User: The target is a MoaD family protein from Eubacteriales.

Target sequence: MIEIRLKTILGIVNLVGGLKEQKVYIEQDARVFDLLEILVLKYGHEFKQKIFDDSMEINRGIAMFINGRNIYALDGLKTKLCLGDEFLIFPPVGGG

Starting nanobody sequence: QVQLQESGGGLVQPGGSLRLSCAASGFTIKDYDLRWYRQAPGEEREFVAFIEYGGSLINYADSVKGRFTISRDNGKNTLYLQMNSLKPEDTAVYFCVARQFDDPASWGQGTQVTVSS

Folding the sequences together gives this model.
């Protein structure tokens, strides 16, 4: 198991237990998608609907960052996470 | 070469059941998220069901929830859709889809399901 720091903002905070920042423990070879699956299983339907559309594709406007870099500048959902990484989920902007 | 082939479609009366299969060749499904889509004549393709590569996360379109069951058998390299309590509205060509994370998806050719009295 490796420890990462999950950071959330705005409307996502209440969907993850009201925590703007929390430690999450994942398998050593886990990728971004694996982390999202863990969070869906832990926090349930409202979190799932925020991140994924009905077909289980990432909703438009959701952005995800590892240590300040957008995951799509890396390997997208298959980007591997490392011990001590900061993972930020950023909700859609412009509708607020 | 990556290929998906659906089978098990056909004509069935309302209230009946069908089991669709999707056999994969040229790759192993164990590392792939698997989906069923359907498309009725003149309509856009519609999501039906999802099963994640590890099997723990499953999702259904509201229109089929409680009636359809998606499953996977990695040993047989096959995806299934059990369709119960079929309605005329379920009439469509059904496609299986395999996708590894956000890589391009691989689509089957489709199998026709017709629900009619």
């Amino acid at each position: 198991m490796i420890e990462i720091r999950l950071k959330t903002i705005l409307g996502i905070v209440n969907l993850v237990g009201g925590l703007k920042e929390q430690k999450v423990y994942i398998e050593q070879d886990a990728r971004v998608f694996d982390l999202l699956e863990i969070l869906v299983l832990k926090y349930g339907h409202e979190f799932k609907q925020k991140i994924f559309d009905d077909s289980m594709e990432i909703n438009r406007g959701i952005a995800m960052f590892i240590n300040g870099r957008n995951i799509y500048a890396l390997d997208g959902l298959k980007t591997k996470l490392c011990l001590g990484d900061e993972f930020l989920i950023f909700p859609p902007v412009g509708g607020g | 070469q990556v290929q998906l082939q659906e089978s098990g479609g056909g004509l069935v009366q309302p209230g009946g059941s069908l089991r669709l299969s999707c056999a994969a060749s040229g790759f192993t499904i164990k590392d792939y998220d698997l989906r069923w889509y359907r498309q009725a004549p003149g309509e856009e393709r519609e999501f039906v069901a999802f099963i994640e590569y590890g099997g723990s996360l499953i999702n259904y379109a509201d229109s089929v929830k409680g009636r359809f069951t998606i499953s996977r058998d990695n040993g047989k390299n096959t995806l299934y859709l059990q369709m119960n309590s079929l309605k005329p509205e379920d009439t469509a060509v059904y496609f299986c889809v395999a996708r590894q994370f956000d890589d391009p998806a691989s689509w089957g050719q489709g199998t026709q399901v017709t629900v009619s009295s």

Reply: Every structure and binding outcome discussed here is computed, with none measured in an experiment.

User: Numbering each chain sequentially, what does R35H in the nanobody's CDR1 do?

Reply: This variant is expected to be a much weaker binder, so the starting design remains the parent. R35 forms a salt bridge with the target's E57 and hydrogen bonds to the backbone of S55 and M56. Histidine is shorter and mostly neutral, and probably cannot supply that network. The variant has no reliable predicted pose.

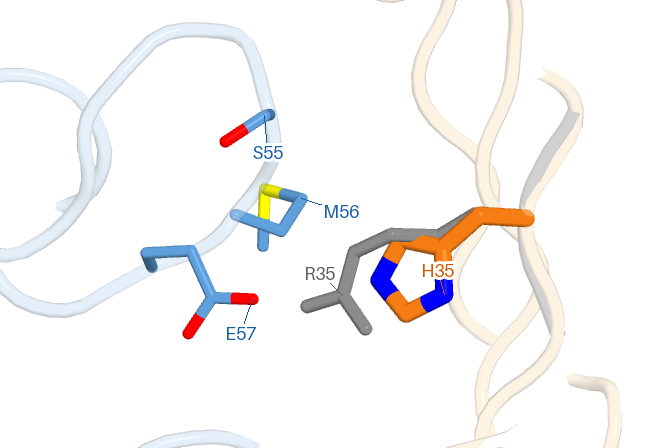
R35H overlaid on the parent's pose near target S55, M56 and E57, with the old side chain gray, the new one orange and target residues blue. In every panel, a dashed line is a polar contact in that particular model; the description keeps to bonds found in a majority of the models.

User: What about L57N in CDR2 with D102Y in CDR3?

Reply: The pair is expected to bind far more weakly, and is dropped. In the parent, L57 rests against the target's V40 and M56, while D102 hydrogen bonds to Y72 and the L77 backbone. Asparagine makes a greasy contact polar, and tyrosine adds considerable bulk. With no dependable pose, either could be responsible.

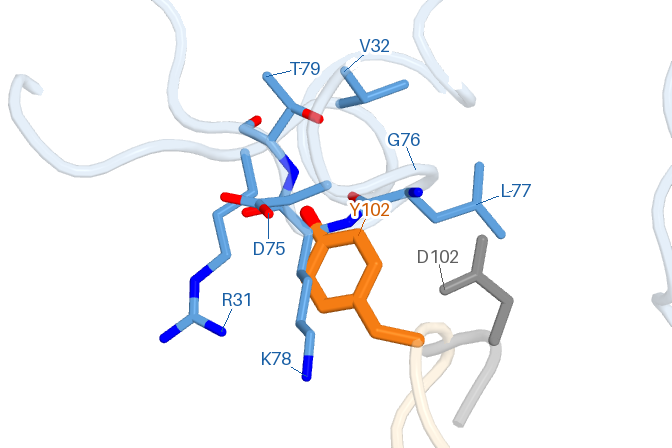
D102Y overlaid on the parent's pose near target G76, L77 and K78.

User: How does S56R in CDR2 fare?

Reply: It is expected to be a stronger binder and becomes the parent. Serine only grazes the target's E37 and L41, whereas arginine lies along E37 and forms a salt bridge with it. A long, positive side chain seems well suited to this acidic stretch of helix. The binder's E52 also gains contact with target F33.

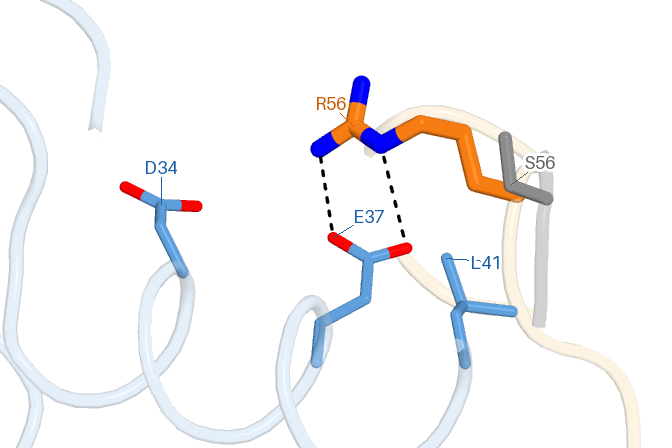
S56R beside target D34, E37 and L41.

User: And R35L together with R56N?

Reply: Much weaker binding is expected, and the parent stays. The swaps remove the positive charges that pair with the target's E57 and E37, and leucine's side chain cannot hydrogen bond to the S55 and M56 backbone. No trustworthy pose emerges to show which loss matters more.

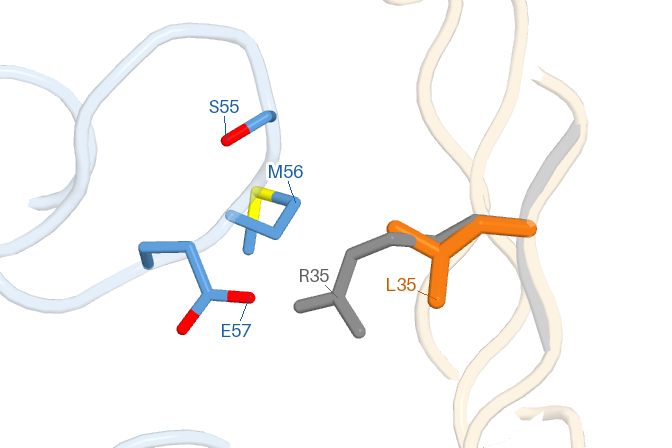
R35L overlaid on the parent's pose near target S55, M56 and E57.

User: What does R56A do by itself?

Reply: It gives what is expected to be a weaker binder, so R56 is kept. Alanine hardly reaches the target's E37, and the salt bridge disappears. Both serine and alanine trail arginine here, which suggests that reach and charge are what help.

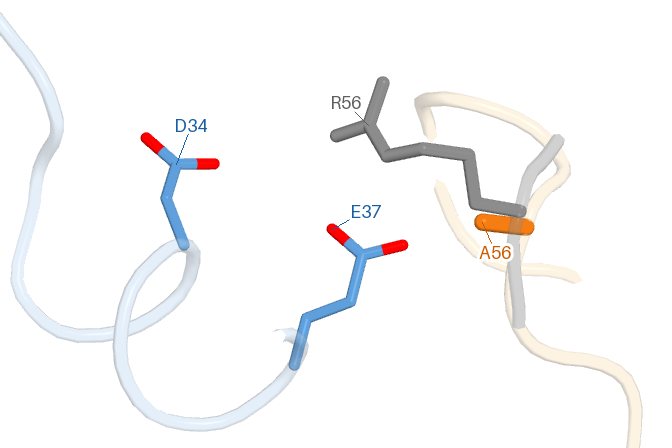
R56A beside target D34 and E37.

User: What happens with R35E plus N59L in CDR2?

Reply: This variant is expected to be a far weaker binder and is set aside. Glutamate would face the target's E57 with a like charge. Leucine gives up the polar group that N59 uses to hydrogen bond to target K48 and the D54 backbone. Both are plausible costs, but the pose is too uncertain to separate them.

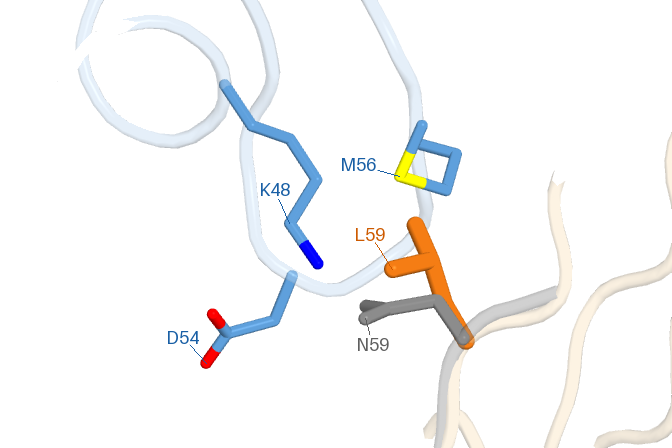
N59L overlaid on the parent's pose near target K48, D54 and M56.

User: How about F50Y and Y53R, both in CDR2?

Reply: Binding is expected to be about the same, and neither swap is adopted. Y50 sits against the target's M56 just as phenylalanine does. R53 keeps the contact with target F33 and trades a hydrogen bond to D34 for a salt bridge. Each replacement appears to do its predecessor's job.

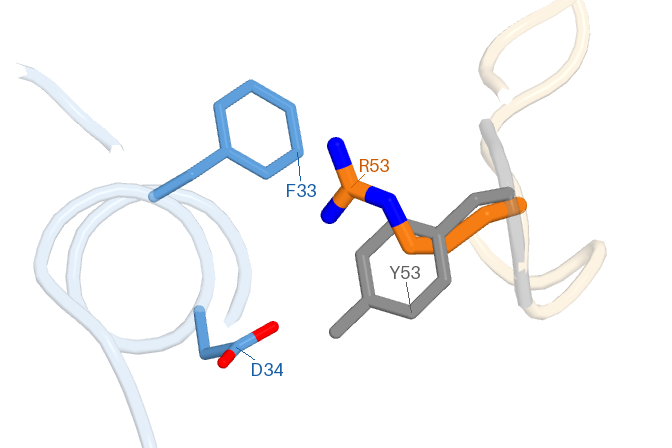
Y53R beside target F33 and D34.

User: What does Q100Y in CDR3 bring?

Reply: The result is expected to be a stronger binder, and it takes over as parent. Glutamine has no lasting contact with the target, while tyrosine hydrogen bonds to the target's R31 and leans on K78. Its ring offers a surface for lysine's long chain and its hydroxyl a polar partner, which may explain the gain.

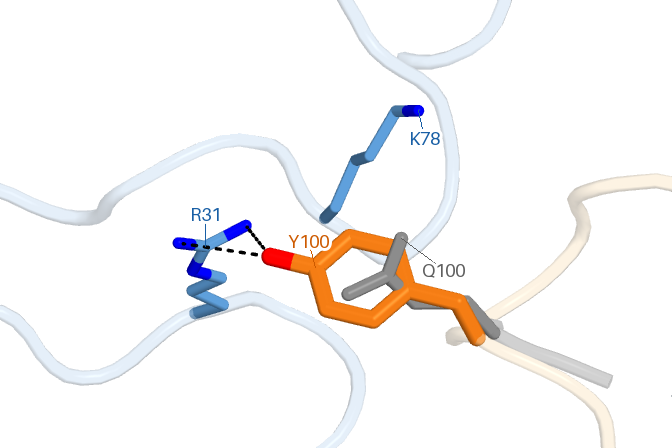
Q100Y beside target R31 and K78.

User: And R35G?

Reply: A much weaker binder is expected, so R35 stays. Glycine has no side chain to reach the target's S55, M56 or E57, and no reliable pose remains. Like histidine, it is a lone swap, which points to the arginine as an anchor.

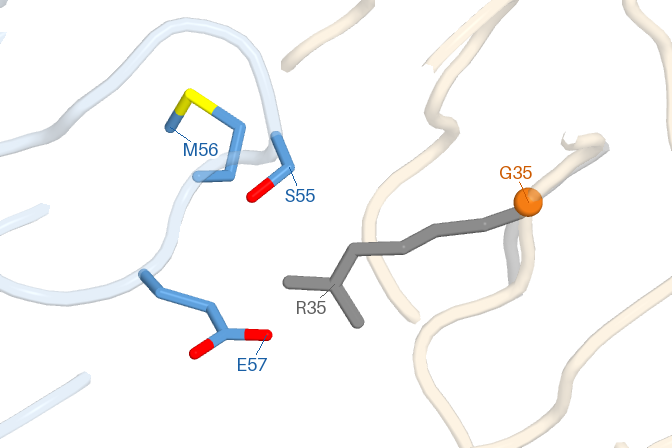
R35G beside target S55, M56 and E57.

User: What about E52N and L57E in CDR2, along with D102L?

Reply: Together they are expected to make a far weaker binder, and the parent is unchanged. E52N removes a negative charge near the target's D34 and E37, but L57E adds one beside E37, V40 and M56. D102L takes the polar group from a residue that hydrogen bonds to the target's L77 backbone. Without a credible pose, these effects cannot be untangled.

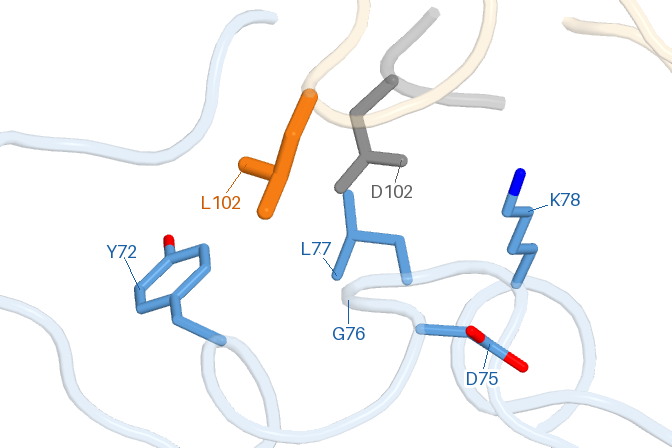
D102L beside target Y72, L77 and K78.

User: How does E52F do alone?

Reply: It is expected to bind about as well as the parent and is not taken up. Phenylalanine keeps the contacts with target F33 and E37 without placing a like charge near D34 and E37, and the binder's L57 gains a backbone hydrogen bond to E37. However, Y100 loses touch with target R31 and K78, and D103 loses its salt bridge to K78. Gains and losses may cancel.

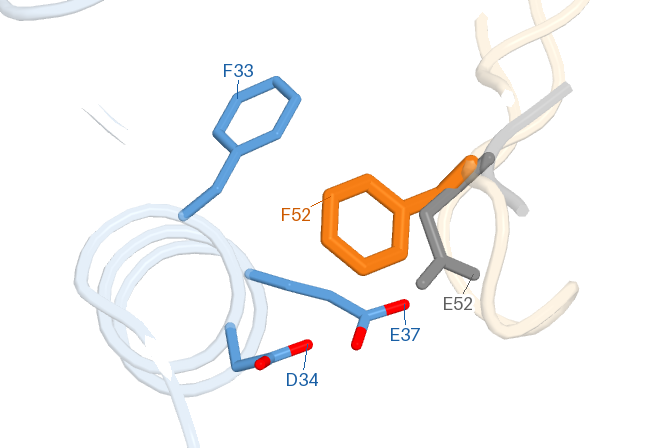
E52F beside target F33, D34 and E37.

User: And D33E in CDR1?

Reply: This one is expected to be a weaker binder, so it is dropped. Either acid touches the target's F33. Elsewhere, the binder's L57 loses contact with V40 while D102 gains contact with Y72. The longer side chain may shift the fit, but the contacts offer no clear explanation.

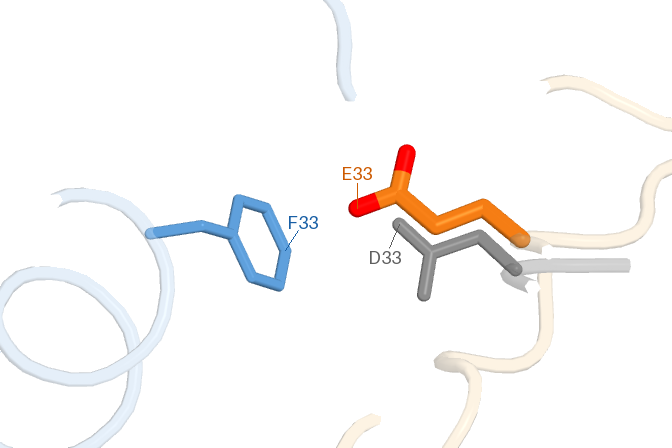
D33E beside target F33.

User: What comes of R35Y with R99F and F101L in CDR3?

Reply: The variant is expected to be a much weaker binder and goes no further. It removes both arginines that pair with the target's E57, and shrinks the ring that lies against target R31, F33, L77 and K78. No dependable pose is found. Losing R35 could be enough, so this says little about the other two swaps.

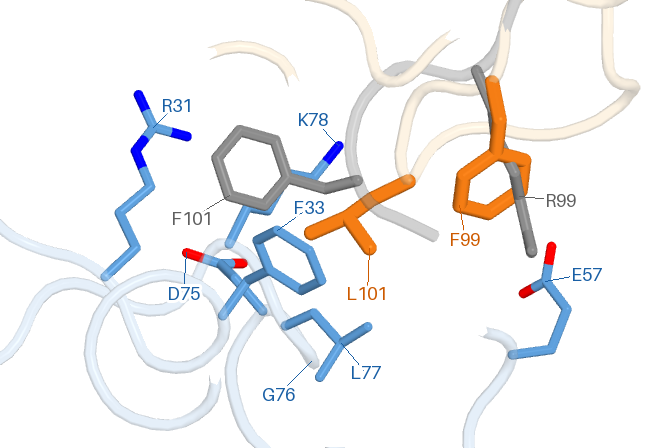
F101L and R99F overlaid on the parent's pose near target R31, F33, E57, L77 and K78.

User: What about L57F with F101Y?

Reply: Weaker binding is expected, and the parent stands. F57 still touches the target's V40 but loses leucine's contacts with E37 and M56. Y101 keeps phenylalanine's contacts and adds a hydrogen bond to target D34, while Y100 loses its bond to R31. A poorer fit at 57 is plausible, though neither swap is isolated.

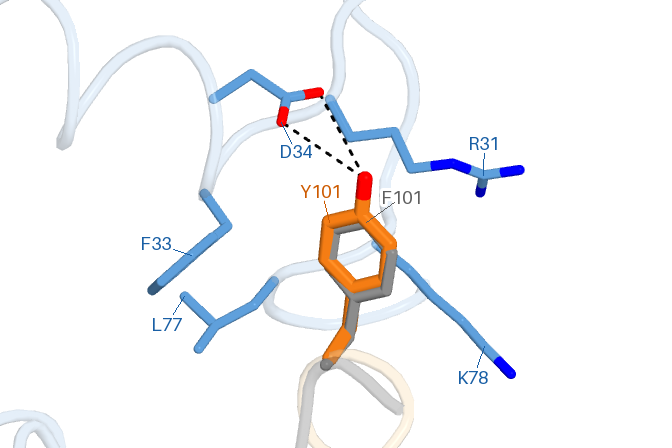
F101Y beside target R31, F33, D34, L77 and K78.

User: And F101M alone?

Reply: It is expected to be a weaker binder, so F101 remains. Methionine reaches the target's R31, F33 and K78 but no longer L77. A broad, flat ring probably fills this space better than a slender, flexible chain.

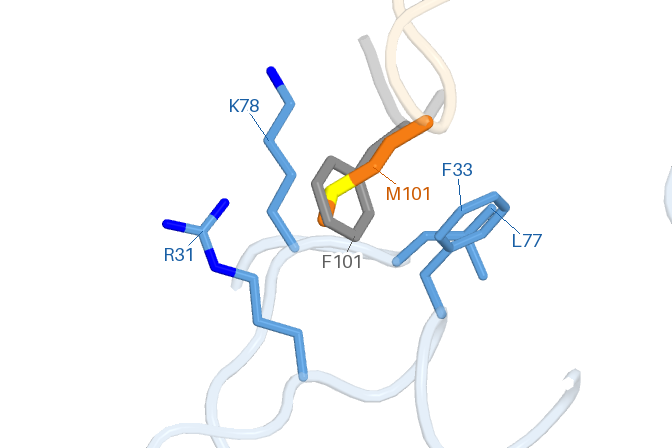
F101M beside target R31, F33, L77 and K78.

User: What if D33N accompanies E52F?

Reply: That pair is expected to be a stronger binder and becomes the parent. N33 only brushes the target's F33, while the binder's F52 rests on F33 and E37. The binder's D31 gains a salt bridge with target R31, Y53 hydrogen bonds to the D34 backbone, and L57's backbone bonds to E37. Y100 and D103 again lose their contacts with target R31 and K78.

Since E52F alone changes little, D33N seems to make the difference, at least alongside it. Shedding a second negative charge near the acidic helix may help, which would also fit the lack of benefit from D33E.

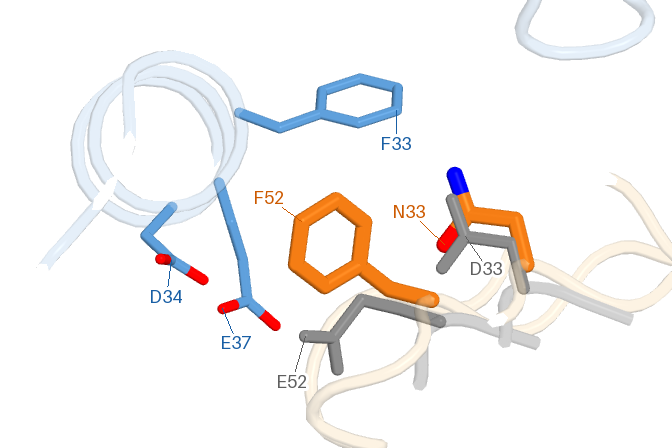
E52F and D33N beside target F33, D34 and E37.

User: How do G54S in CDR2 and D102E and P104R in CDR3 fare?

Reply: The trio is expected to be a stronger binder, and all three are carried forward. Serine adds a hydrogen bond to the target's E37, which glycine scarcely touches. E102 keeps aspartate's hydrogen bonds to target Y72 and the L77 backbone, and position 104 has no steady target contact before or after. Y100 and D103 regain target K78, though Y53 loses its bond to the D34 backbone. No single swap can be credited.

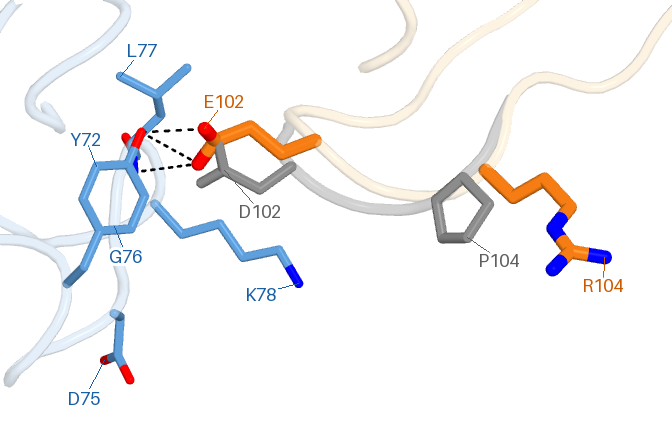
D102E and P104R shown with target Y72, L77 and K78.

User: What about F50Y with L57V?

Reply: A far weaker binder is expected, and both are rejected. Valine loses leucine's contact with target M56 and the backbone hydrogen bond to E37. Y50 spreads from M56 onto D54 and S55, and the binder's R35 loses its bond to the M56 backbone. F50Y appears tolerated earlier, so the shorter valine is the likelier cause, although the parent has since changed.

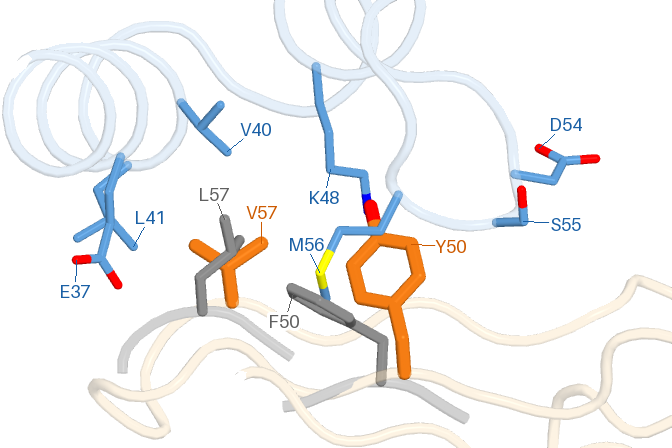
L57V and F50Y beside target E37, V40, L41, D54, S55 and M56.

User: And Y53L, R99K and E102W?

Reply: This variant is expected to be a much weaker binder, leaving the parent in place. L53 keeps target F33 but loses D34, while K99 preserves the salt bridge to E57. W102 gives up the hydrogen bonds to target Y72 and the L77 backbone, instead touching the target's F33, F52, E57 and L77 and bonding to the M56 backbone. The binder's R56, L57 and Y100 also lose contacts. The bulky ring may disturb the fit, but its effect is not isolated.

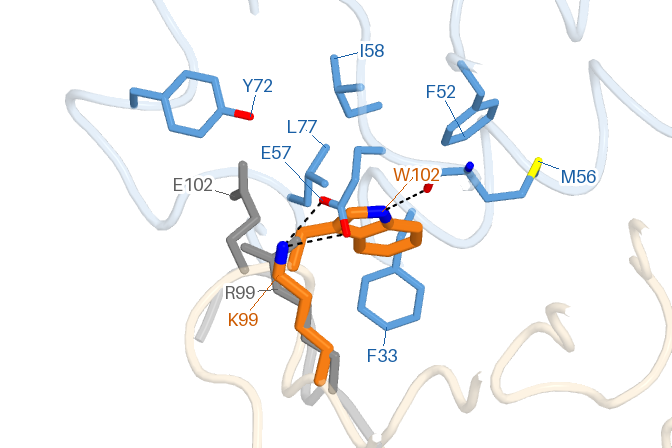
E102W and R99K beside target F33, F52, M56, E57, Y72 and L77.

User: Which design comes out best overall?

Reply: It combines D33N, E52F, G54S, S56R, Q100Y, D102E and P104R. It has a confidently predicted interface and is expected to be a much stronger binder than the start.

Final sequence: QVQLQESGGGLVQPGGSLRLSCAASGFTIKDYNLRWYRQAPGEEREFVAFIFYSGRLINYADSVKGRFTISRDNGKNTLYLQMNSLKPEDTAVYFCVARYFEDRASWGQGTQVTVSS

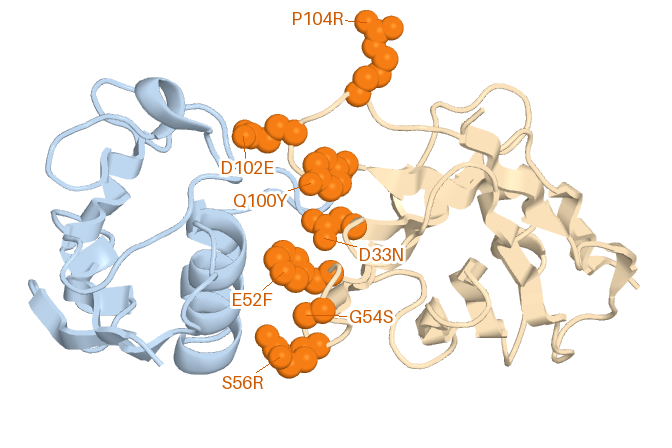
The final complex, with the target pale blue, the binder pale orange and side chains that differ from the start as orange spheres.

User: What does this target want from a binder?

Reply: At the target's D54 to E57 loop, the predictions favor arginine at binder position 35, with R99 sharing the E57 charge. F47 and F50 cover that loop, and polar N59 links it to target K48.

Along the target's F33 to L41 helix, they favor R56 for reach and positive charge, and leucine at 57 to span V40 and M56. Neutral N33 and F52 do well together, while Y53 and S54 offer hydrogen bonds to target D34 and E37.

Around target R31, Y72, L77 and K78, they favor aromatic Y100 and F101 and an acid at 102, with D103 pairing with K78.

They argue against replacing R35, shortening R56, lengthening the acid at 33 or trading F101 for methionine. Replacing L57 or putting a large hydrophobic residue at 102 also looks unfavorable, though that evidence comes only from combined swaps.